# Side-chain swaps in a minibinder against a HicB family antitoxin

The target was a HicB family antitoxin from a type II toxin-antitoxin system of *Tautonia sociabilis*, possibly a single domain of the protein. Its site combined hydrophobic helical surface with loops rich in acidic residues.

Target sequence: MSGAAELYWNERRVAFVEDVSCEDFPWAAGRLTAFSATSELREALEWLARMAEADELEDPPFDVTLLEGWRLQSADGREREVSPPLIDFEANTAKWR

Starting minibinder, 63 residues: MIKIFYSSPDRYMLLLKLPNGSYKIVNIKIKDGKVIFEFSDDTDEEEKKRIIEEAEKFLKKIR

Predicted structure:
Amino acid sequence: MSGAAELYWNERRVAFVEDVSCEDFPWAAGRLTAFSATSELREALEWLARMAEADELEDPPFDVTLLEGWRLQSADGREREVSPPLIDFEANTAKWR
Amino acid sequence: MIKIFYSSPDRYMLLLKLPNGSYKIVNIKIKDGKVIFEFSDDTDEEEKKRIIEEAEKFLKKIR
Repeated sequence: MSGAAELYWNERRVAFVEDVSCEDFPWAAGRLTAFSATSELREALEWLARMAEADELEDPPFDVTLLEGWRLQSADGREREVSPPLIDFEANTAKWR
Repeated sequence: MIKIFYSSPDRYMLLLKLPNGSYKIVNIKIKDGKVIFEFSDDTDEEEKKRIIEEAEKFLKKIR
């Protein structure tokens, strides 16, 4: 499962993904490079990172449809739908399912 | 439609598309064997009941 991929939200590439692994079912994980997102998408991803550690739900400050449309394109060009990535912005790593 | 966009041993966060076409988030926490639902502030009481019904069916399938 190690390999390279590209992470998309709809038609927009958000990052390249390297060292993809699936050691923690149902989660896949990888290292992100060239991360690029609009401010709205970044806000949604930052909210998700906060919610992963929070005890209580914070109202999303964004249109929740931003949580749909996430796709992963493997090196051979195949795409599959994935969850919005849970990103560690300090480590530049992500996991998704 | 129900999609899990976050999970851990004690929590699920779901995105649901309601019959009227609106999307809602629900946070489901499991504490001391009890299931606790949390809703965003824009969820009215009729929506909460509908979401709880759908989420409980979902949880039975994964348990």

The binder presented four strands and a loop to the site, which included target Trp47, Met51, Leu57 and Val64. Below, target residues are labelled as such, and all others belong to the binder. Each trial modified the incumbent, the best design so far. All structures and outcomes came from computation rather than experiment.

## Trial 1: Asn27 to Met, Ser40 to Val, Asp41 to Arg

Asn27, on strand 3, rested against target Leu57. In the loop, Ser40 grazed the site, while Asp41 lay against the like-charged target Asp59. Predicted affinity was higher, and all three swaps were kept. Met27 additionally reached target Glu56, Val40 packed against target Asp59, and Arg41 preserved a backbone hydrogen bond to that aspartate. Relief of repulsion and added packing may both have contributed.

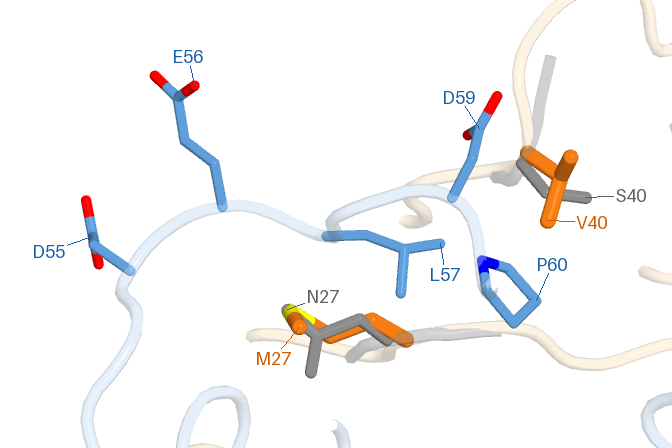
Asn27 to Met and Ser40 to Val near target Glu56, Leu57 and Asp59, with old side chains gray, new ones orange and target residues blue. Here and below, any dashes link polar atoms that lie close in one sampled model; the discussion ignores those that don't recur across predictions.

## Trial 2: Met1 to Ala, Phe39 to Tyr, Arg41 to Lys

Met1 and Phe39 only brushed target Glu68 and Leu57, respectively, and Arg41 bonded through its backbone to target Asp59. Predicted binding was much weaker, so the incumbent stayed. Tyr39 and Lys41 made similar contacts, but Ala1, Lys3 and Leu15 lost interactions with target Glu68. These modest changes did not readily explain so large a drop.

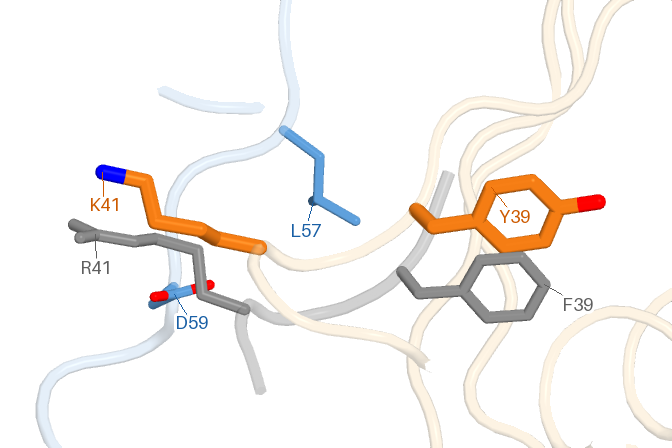
Arg41 to Lys and Phe39 to Tyr beside target Leu57 and Asp59.

## Trial 3: Phe5 to Leu, Ser7 to Ala, Tyr23 to Arg

On strand 1, Phe5 contacted target Trp47, Leu48, Leu67 and Pro84, and Ser7 hydrogen-bonded to target Arg97. Tyr23, on strand 3, touched target Thr65 and hydrogen-bonded to target Glu68. The combination was computed to be favorable and became the incumbent. Leu5 retained only target Leu67 and Pro84, and Ala7 made little contact. Arg23 reached target Val64 and formed a salt bridge with target Glu68, a plausible but unisolated source of the gain.

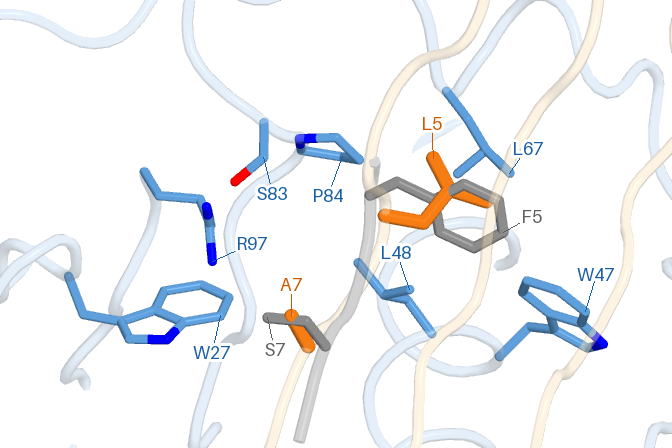
Phe5 to Leu and Ser7 to Ala among target Trp47, Leu67, Pro84 and Arg97.

## Trial 4: Leu5 to Glu, Tyr6 to Trp, Met27 to Gln

Leu5 lay against target Leu67 and Pro84, Tyr6 against target Ala52 and Leu86, and Met27 against target Leu57. Predicted affinity was far lower, and the swaps were dropped. The binder shifted, with Trp6 meeting target Leu48 and Ala52 while Glu5 and Gln27 scarcely engaged. Polar groups probably suited these hydrophobic patches poorly, and the larger ring may have added strain.

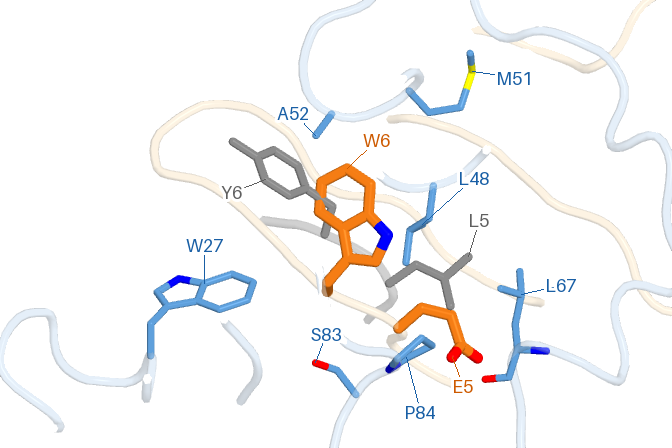
Tyr6 to Trp and Leu5 to Glu near target Leu48, Ala52, Leu67 and Pro84.

## Trial 5: Tyr6 to Phe

This swap removed only the hydroxyl of Tyr6, which sat against target Ala52 and Leu86. Predicted binding was weaker, and tyrosine stayed. Phe6 kept both contacts and added target Leu48 and Met51. The hydroxyl appeared to matter, although the contacts did not show why.

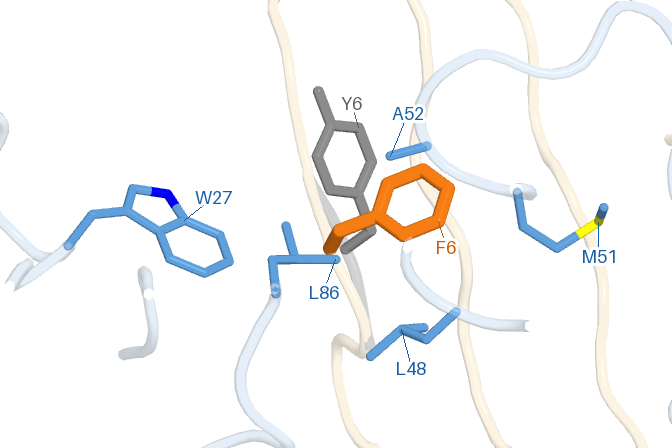
Tyr6 to Phe among target Leu48, Met51, Ala52 and Leu86.

## Trial 6: Arg23 to Glu, Phe39 to Leu, Val40 to Ile

Arg23 paired with target Glu68, Phe39 skimmed target Leu57, and Val40 touched target Asp59. The set was computed to be strongly unfavorable and was discarded. Leu39 and Ile40 behaved like their predecessors, whereas Glu23 lost its packing and placed a negative charge beside target Glu68. Charge reversal was the likeliest cause.

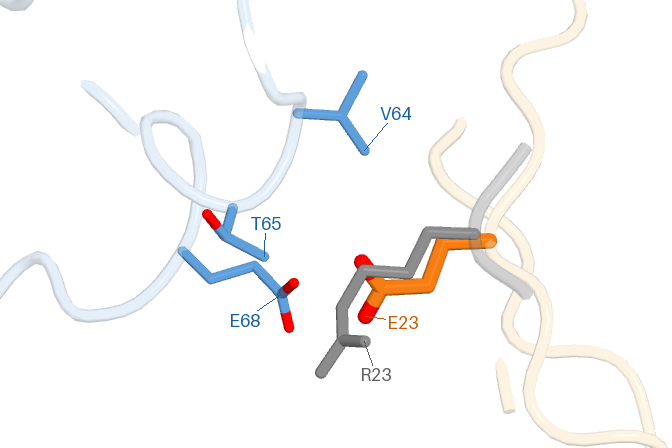
Arg23 to Glu beside target Val64, Thr65 and Glu68.

## Trial 7: Ala7 to Tyr

Ala7 made only glancing contact with target Trp27 and Arg97. With tyrosine, predicted affinity was lower, so alanine remained. Tyr7 packed against target Trp27, but Lys3 lost its packing with target Glu68, as did Ile4 with target Arg97. Accommodating the ring may have disturbed the rest of strand 1.

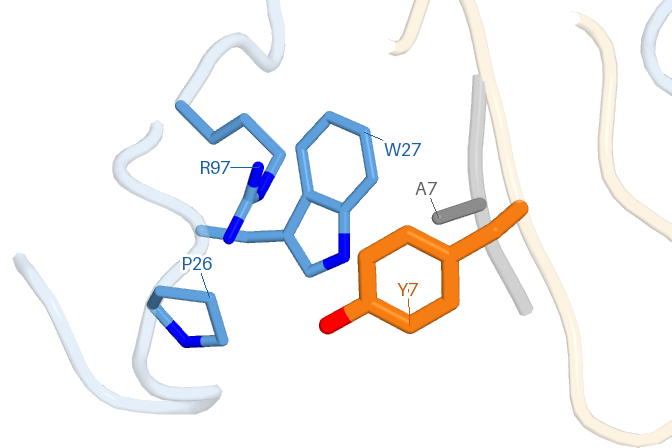
Ala7 to Tyr near target Pro26, Trp27 and Arg97.

## Trial 8: Arg11 to Leu, Phe39 to Met, Val40 to His

Arg11, on strand 2, hydrogen-bonded to the backbone of target Met51, Ala52 and Ala54. Phe39 and Val40 bordered target Leu57 and Asp59, respectively. Predicted binding was far weaker, leaving the incumbent in place. Leu11 merely touched target Ala52, Met39 remained peripheral, and His40 met target Pro60. Leucine's side chain cannot donate hydrogen bonds, which probably accounted for much of the loss.

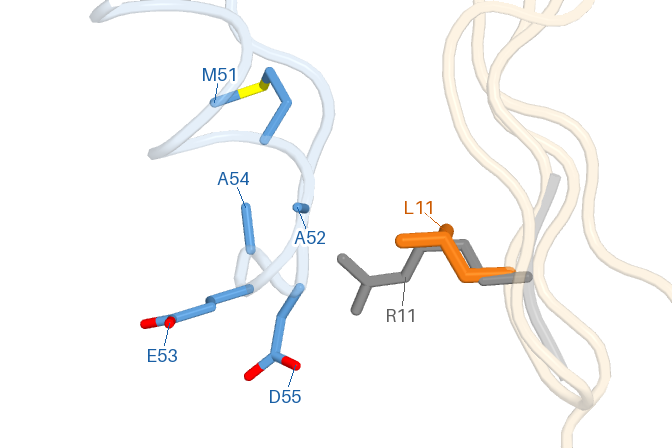
Arg11 to Leu beside target Met51, Ala52 and Ala54.

## Trial 9: Ile4 to Tyr, Arg23 to Asn, Arg41 to Leu

Ile4 rested on target Arg97, and in this incumbent Arg23 and Arg41 formed salt bridges with target Glu68 and Asp59, respectively. The variant had much lower predicted affinity and was set aside. Tyr4 kept its contact, Asn23 hydrogen-bonded to target Glu68, and Leu41 retained packing and the backbone bond. Losing both arginine salt bridges likely outweighed a new one between Lys17 and target Glu68.

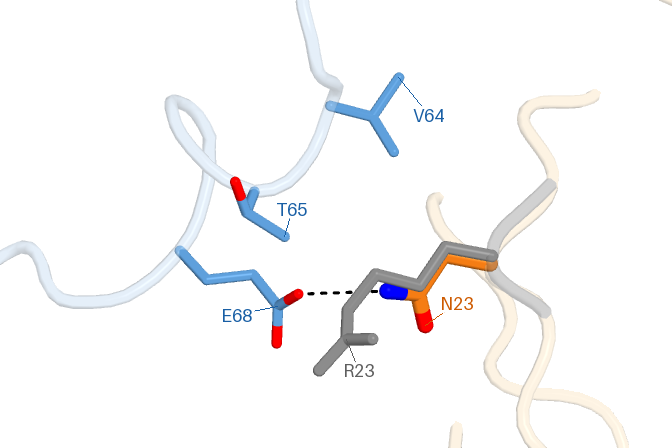
Arg23 to Asn near target Val64, Thr65 and Glu68.

## Trial 10: Lys3 to Pro, Leu15 to Gly, Arg41 to Lys

Lys3 paired with target Glu81, Leu15 on strand 2 covered target Val64 and Glu68, and Arg41 paired with target Asp59. These swaps were computed to be highly unfavorable, and none was kept. Pro3 and Gly15 made no lasting contact, and Lys41 lacked the salt bridge. Proline and glycine tend to destabilize strands, so the sheet itself may also have suffered.

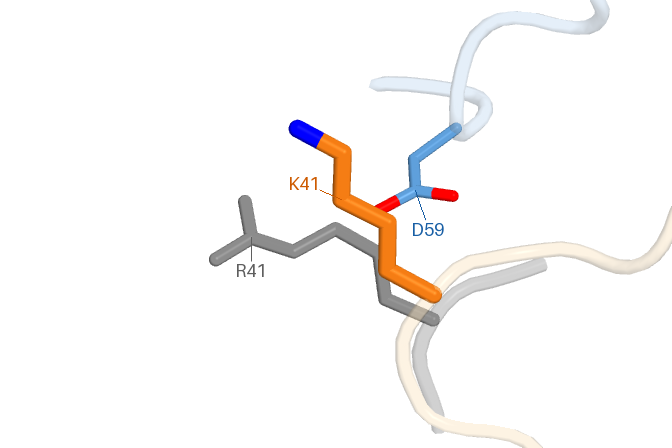
Arg41 to Lys beside target Asp59.

## Trial 11: Arg11 to Lys, Met27 to Lys, Arg41 to Lys

Arg11 bonded to the backbone around target Ala52, Met27 touched target Leu57, and Arg41 paired with target Asp59. Predicted affinity was essentially unchanged, and the incumbent stood. Lys11 bonded only to target Ala54 and Lys41 formed no salt bridge, but Lys27 hydrogen-bonded to the backbone of target Met51, Ala54 and Glu56. Gains and losses may have cancelled.

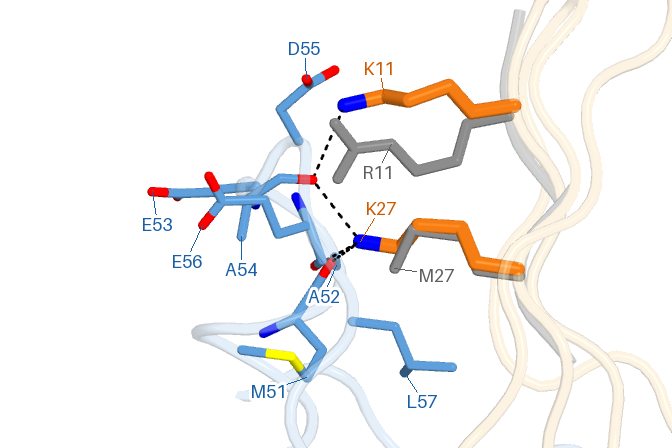
Met27 to Lys and Arg11 to Lys near target Met51, Ala54, Glu56 and Leu57.

## Trial 12: Ile4 to Val, Ile25 to Tyr, Glu38 to Asn

Ile4 contacted target Arg97, and Ile25 on strand 3 sat among target Trp47, Leu57 and Val64. Glu38, on strand 4, hydrogen-bonded to the backbone of target Leu57. Much weaker predicted binding ruled the set out. Val4 kept its contact, Tyr25 exchanged target Leu57 for target Pro60 and Leu67, and Asn38 bonded to the backbone of target Asp55 instead. The ring may have fitted poorly, but the contacts gave no clear explanation.

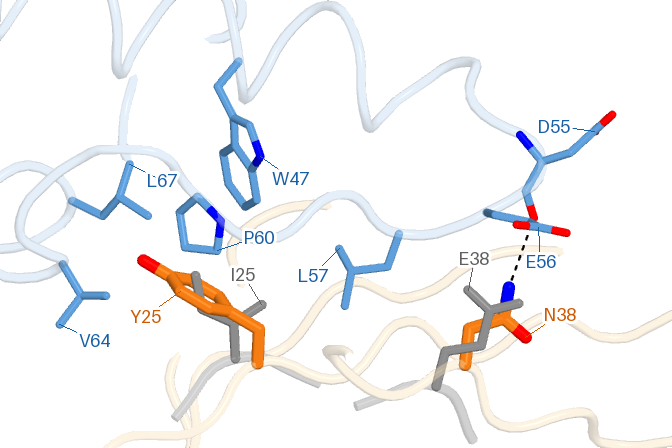
Ile25 to Tyr and Glu38 to Asn among target Trp47, Asp55, Leu57 and Val64.

## Trial 13: Tyr6 to Thr, Arg11 to Ser, Arg41 to Asn

Tyr6 touched target Ala52 and Leu86, Arg11 bonded to the target backbone, and Arg41 paired with target Asp59. Predicted affinity was lower, and the incumbent was retained. Thr6 reached only target Ala52, Ser11 had no stable contact, and Asn41 replaced the salt bridge with a hydrogen bond. The shorter side chains probably lacked the necessary reach or charge.

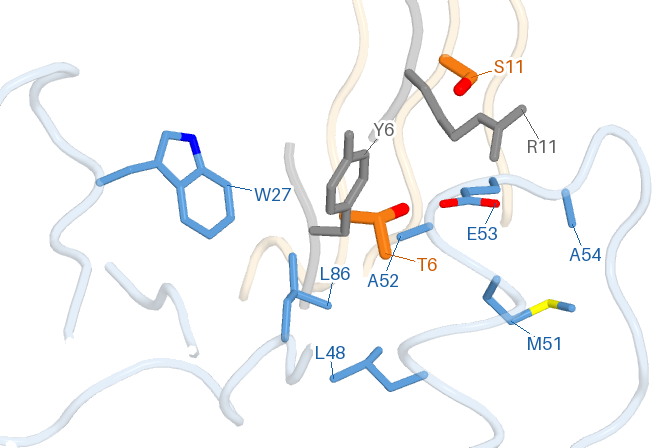
Tyr6 to Thr and Arg11 to Ser near target Met51, Ala52, Ala54 and Leu86.

## Trial 14: Arg11 to Lys

Arg11 touched target Glu53 and donated hydrogen bonds to the backbone of target Met51, Ala52 and Ala54. Predicted binding was stronger with lysine, which was carried forward. Lys11 preserved those bonds and packed against target Ala52, while Met27 regained target Glu56. The compact ammonium group may better fit the carbonyls at this helix end. In trial 11, the accompanying swaps may have masked this benefit.

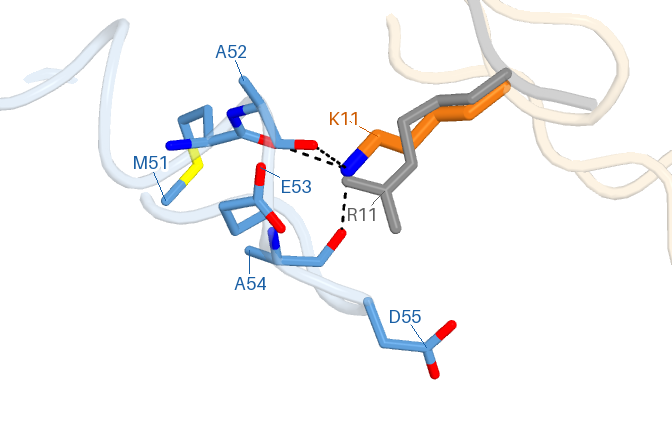
Arg11 to Lys beside target Met51, Ala52, Glu53 and Ala54.

## Trial 15: Ala7 to Gly, Lys11 to Gln, Ile25 to Lys

Ala7 grazed target Trp27 and Arg97, Lys11 capped the target's helix end, and Ile25 lay against target Trp47 and Val64. The combination was computed to be very unfavorable and was rejected. No reliable binding arrangement emerged, so new contacts could not be assigned. A buried charge at 25, a lost charge at 11 and a more flexible strand were all possible causes.

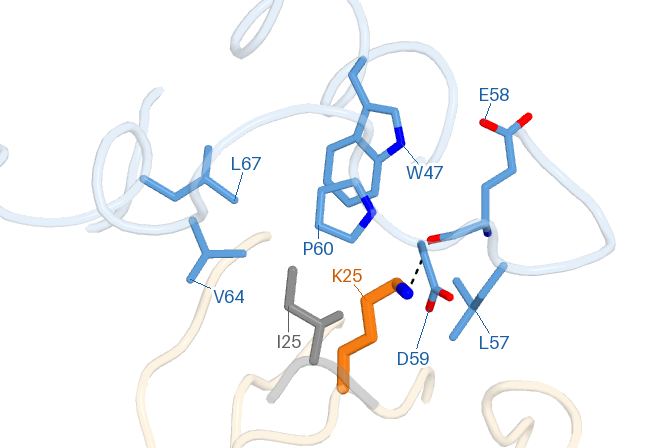
Ile25 to Lys near target Trp47, Leu57, Pro60 and Val64.

## Trial 16: Ile4 to Leu, Asn20 to Ser, Glu38 to Lys

Ile4 touched target Arg97, loop residue Asn20 had no consistent partner, and Glu38 bonded to the backbone of target Leu57. Predicted binding was about the same, so the incumbent remained. Leu4 kept its contact and Ser20 stayed free. Lys38 formed a salt bridge with target Glu56, perhaps offsetting the loss of bonds from Glu38 and Lys29 to the target backbone.

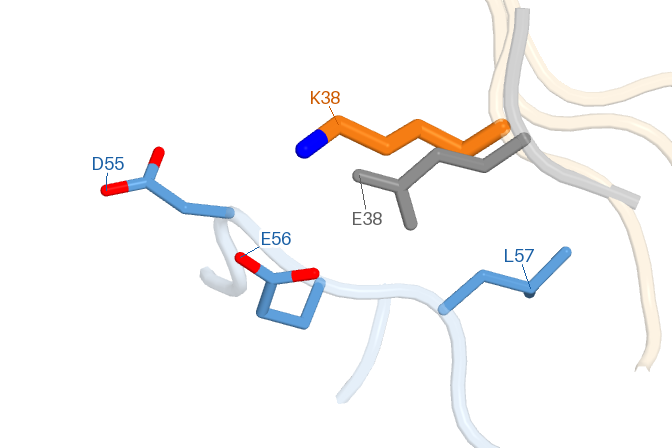
Glu38 to Lys beside target Asp55, Glu56 and Leu57.

## The final design

The best design came from trial 14, and its predicted affinity was far higher than that of the start, with a confidently modelled interface. It carried Phe5 to Leu, Ser7 to Ala, Arg11 to Lys, Tyr23 to Arg, Asn27 to Met, Ser40 to Val and Asp41 to Arg.

Final sequence: MIKILYASPDKYMLLLKLPNGSRKIVMIKIKDGKVIFEFVRDTDEEEKKRIIEEAEKFLKKIR

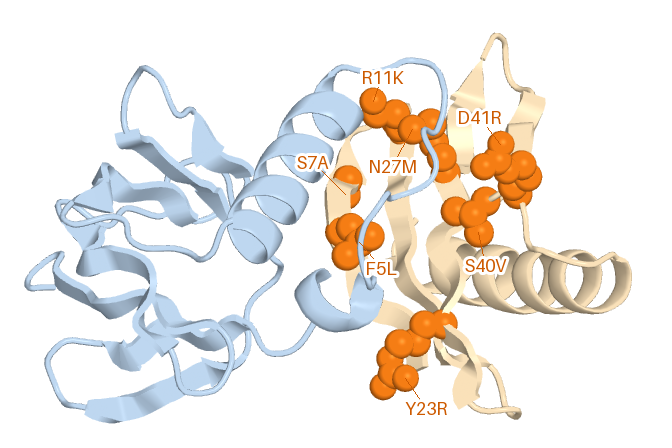
The final complex, with the target pale blue, the binder pale orange and side chains that differ from the start as orange spheres.

## What this target wants from a binder

The predictions favored a hydrophobic center ringed by positive charge. Leu5, Met13, Leu15, Ile25 and Met27 covered the surface around target Trp47, Met51, Leu57, Val64 and Leu67. Around them, Lys3 paired with target Glu81, Arg23 with target Glu68, Lys29 and Lys31 with target Asp55, and Arg41 with target Asp59.

Single swaps gave the firmest preferences: lysine over arginine at binder position 11, facing the target's backbone carbonyls, tyrosine over phenylalanine at 6, and alanine over tyrosine at 7. Grouped swaps argued more tentatively against acidic residues at 5, 23 and 41, uncharged residues at 11 and 23, lysine or tyrosine at 25, and proline or glycine within the strands. Overall, the predictions favored matching the target's charges and backbone hydrogen bonds over simply touching more of its surface.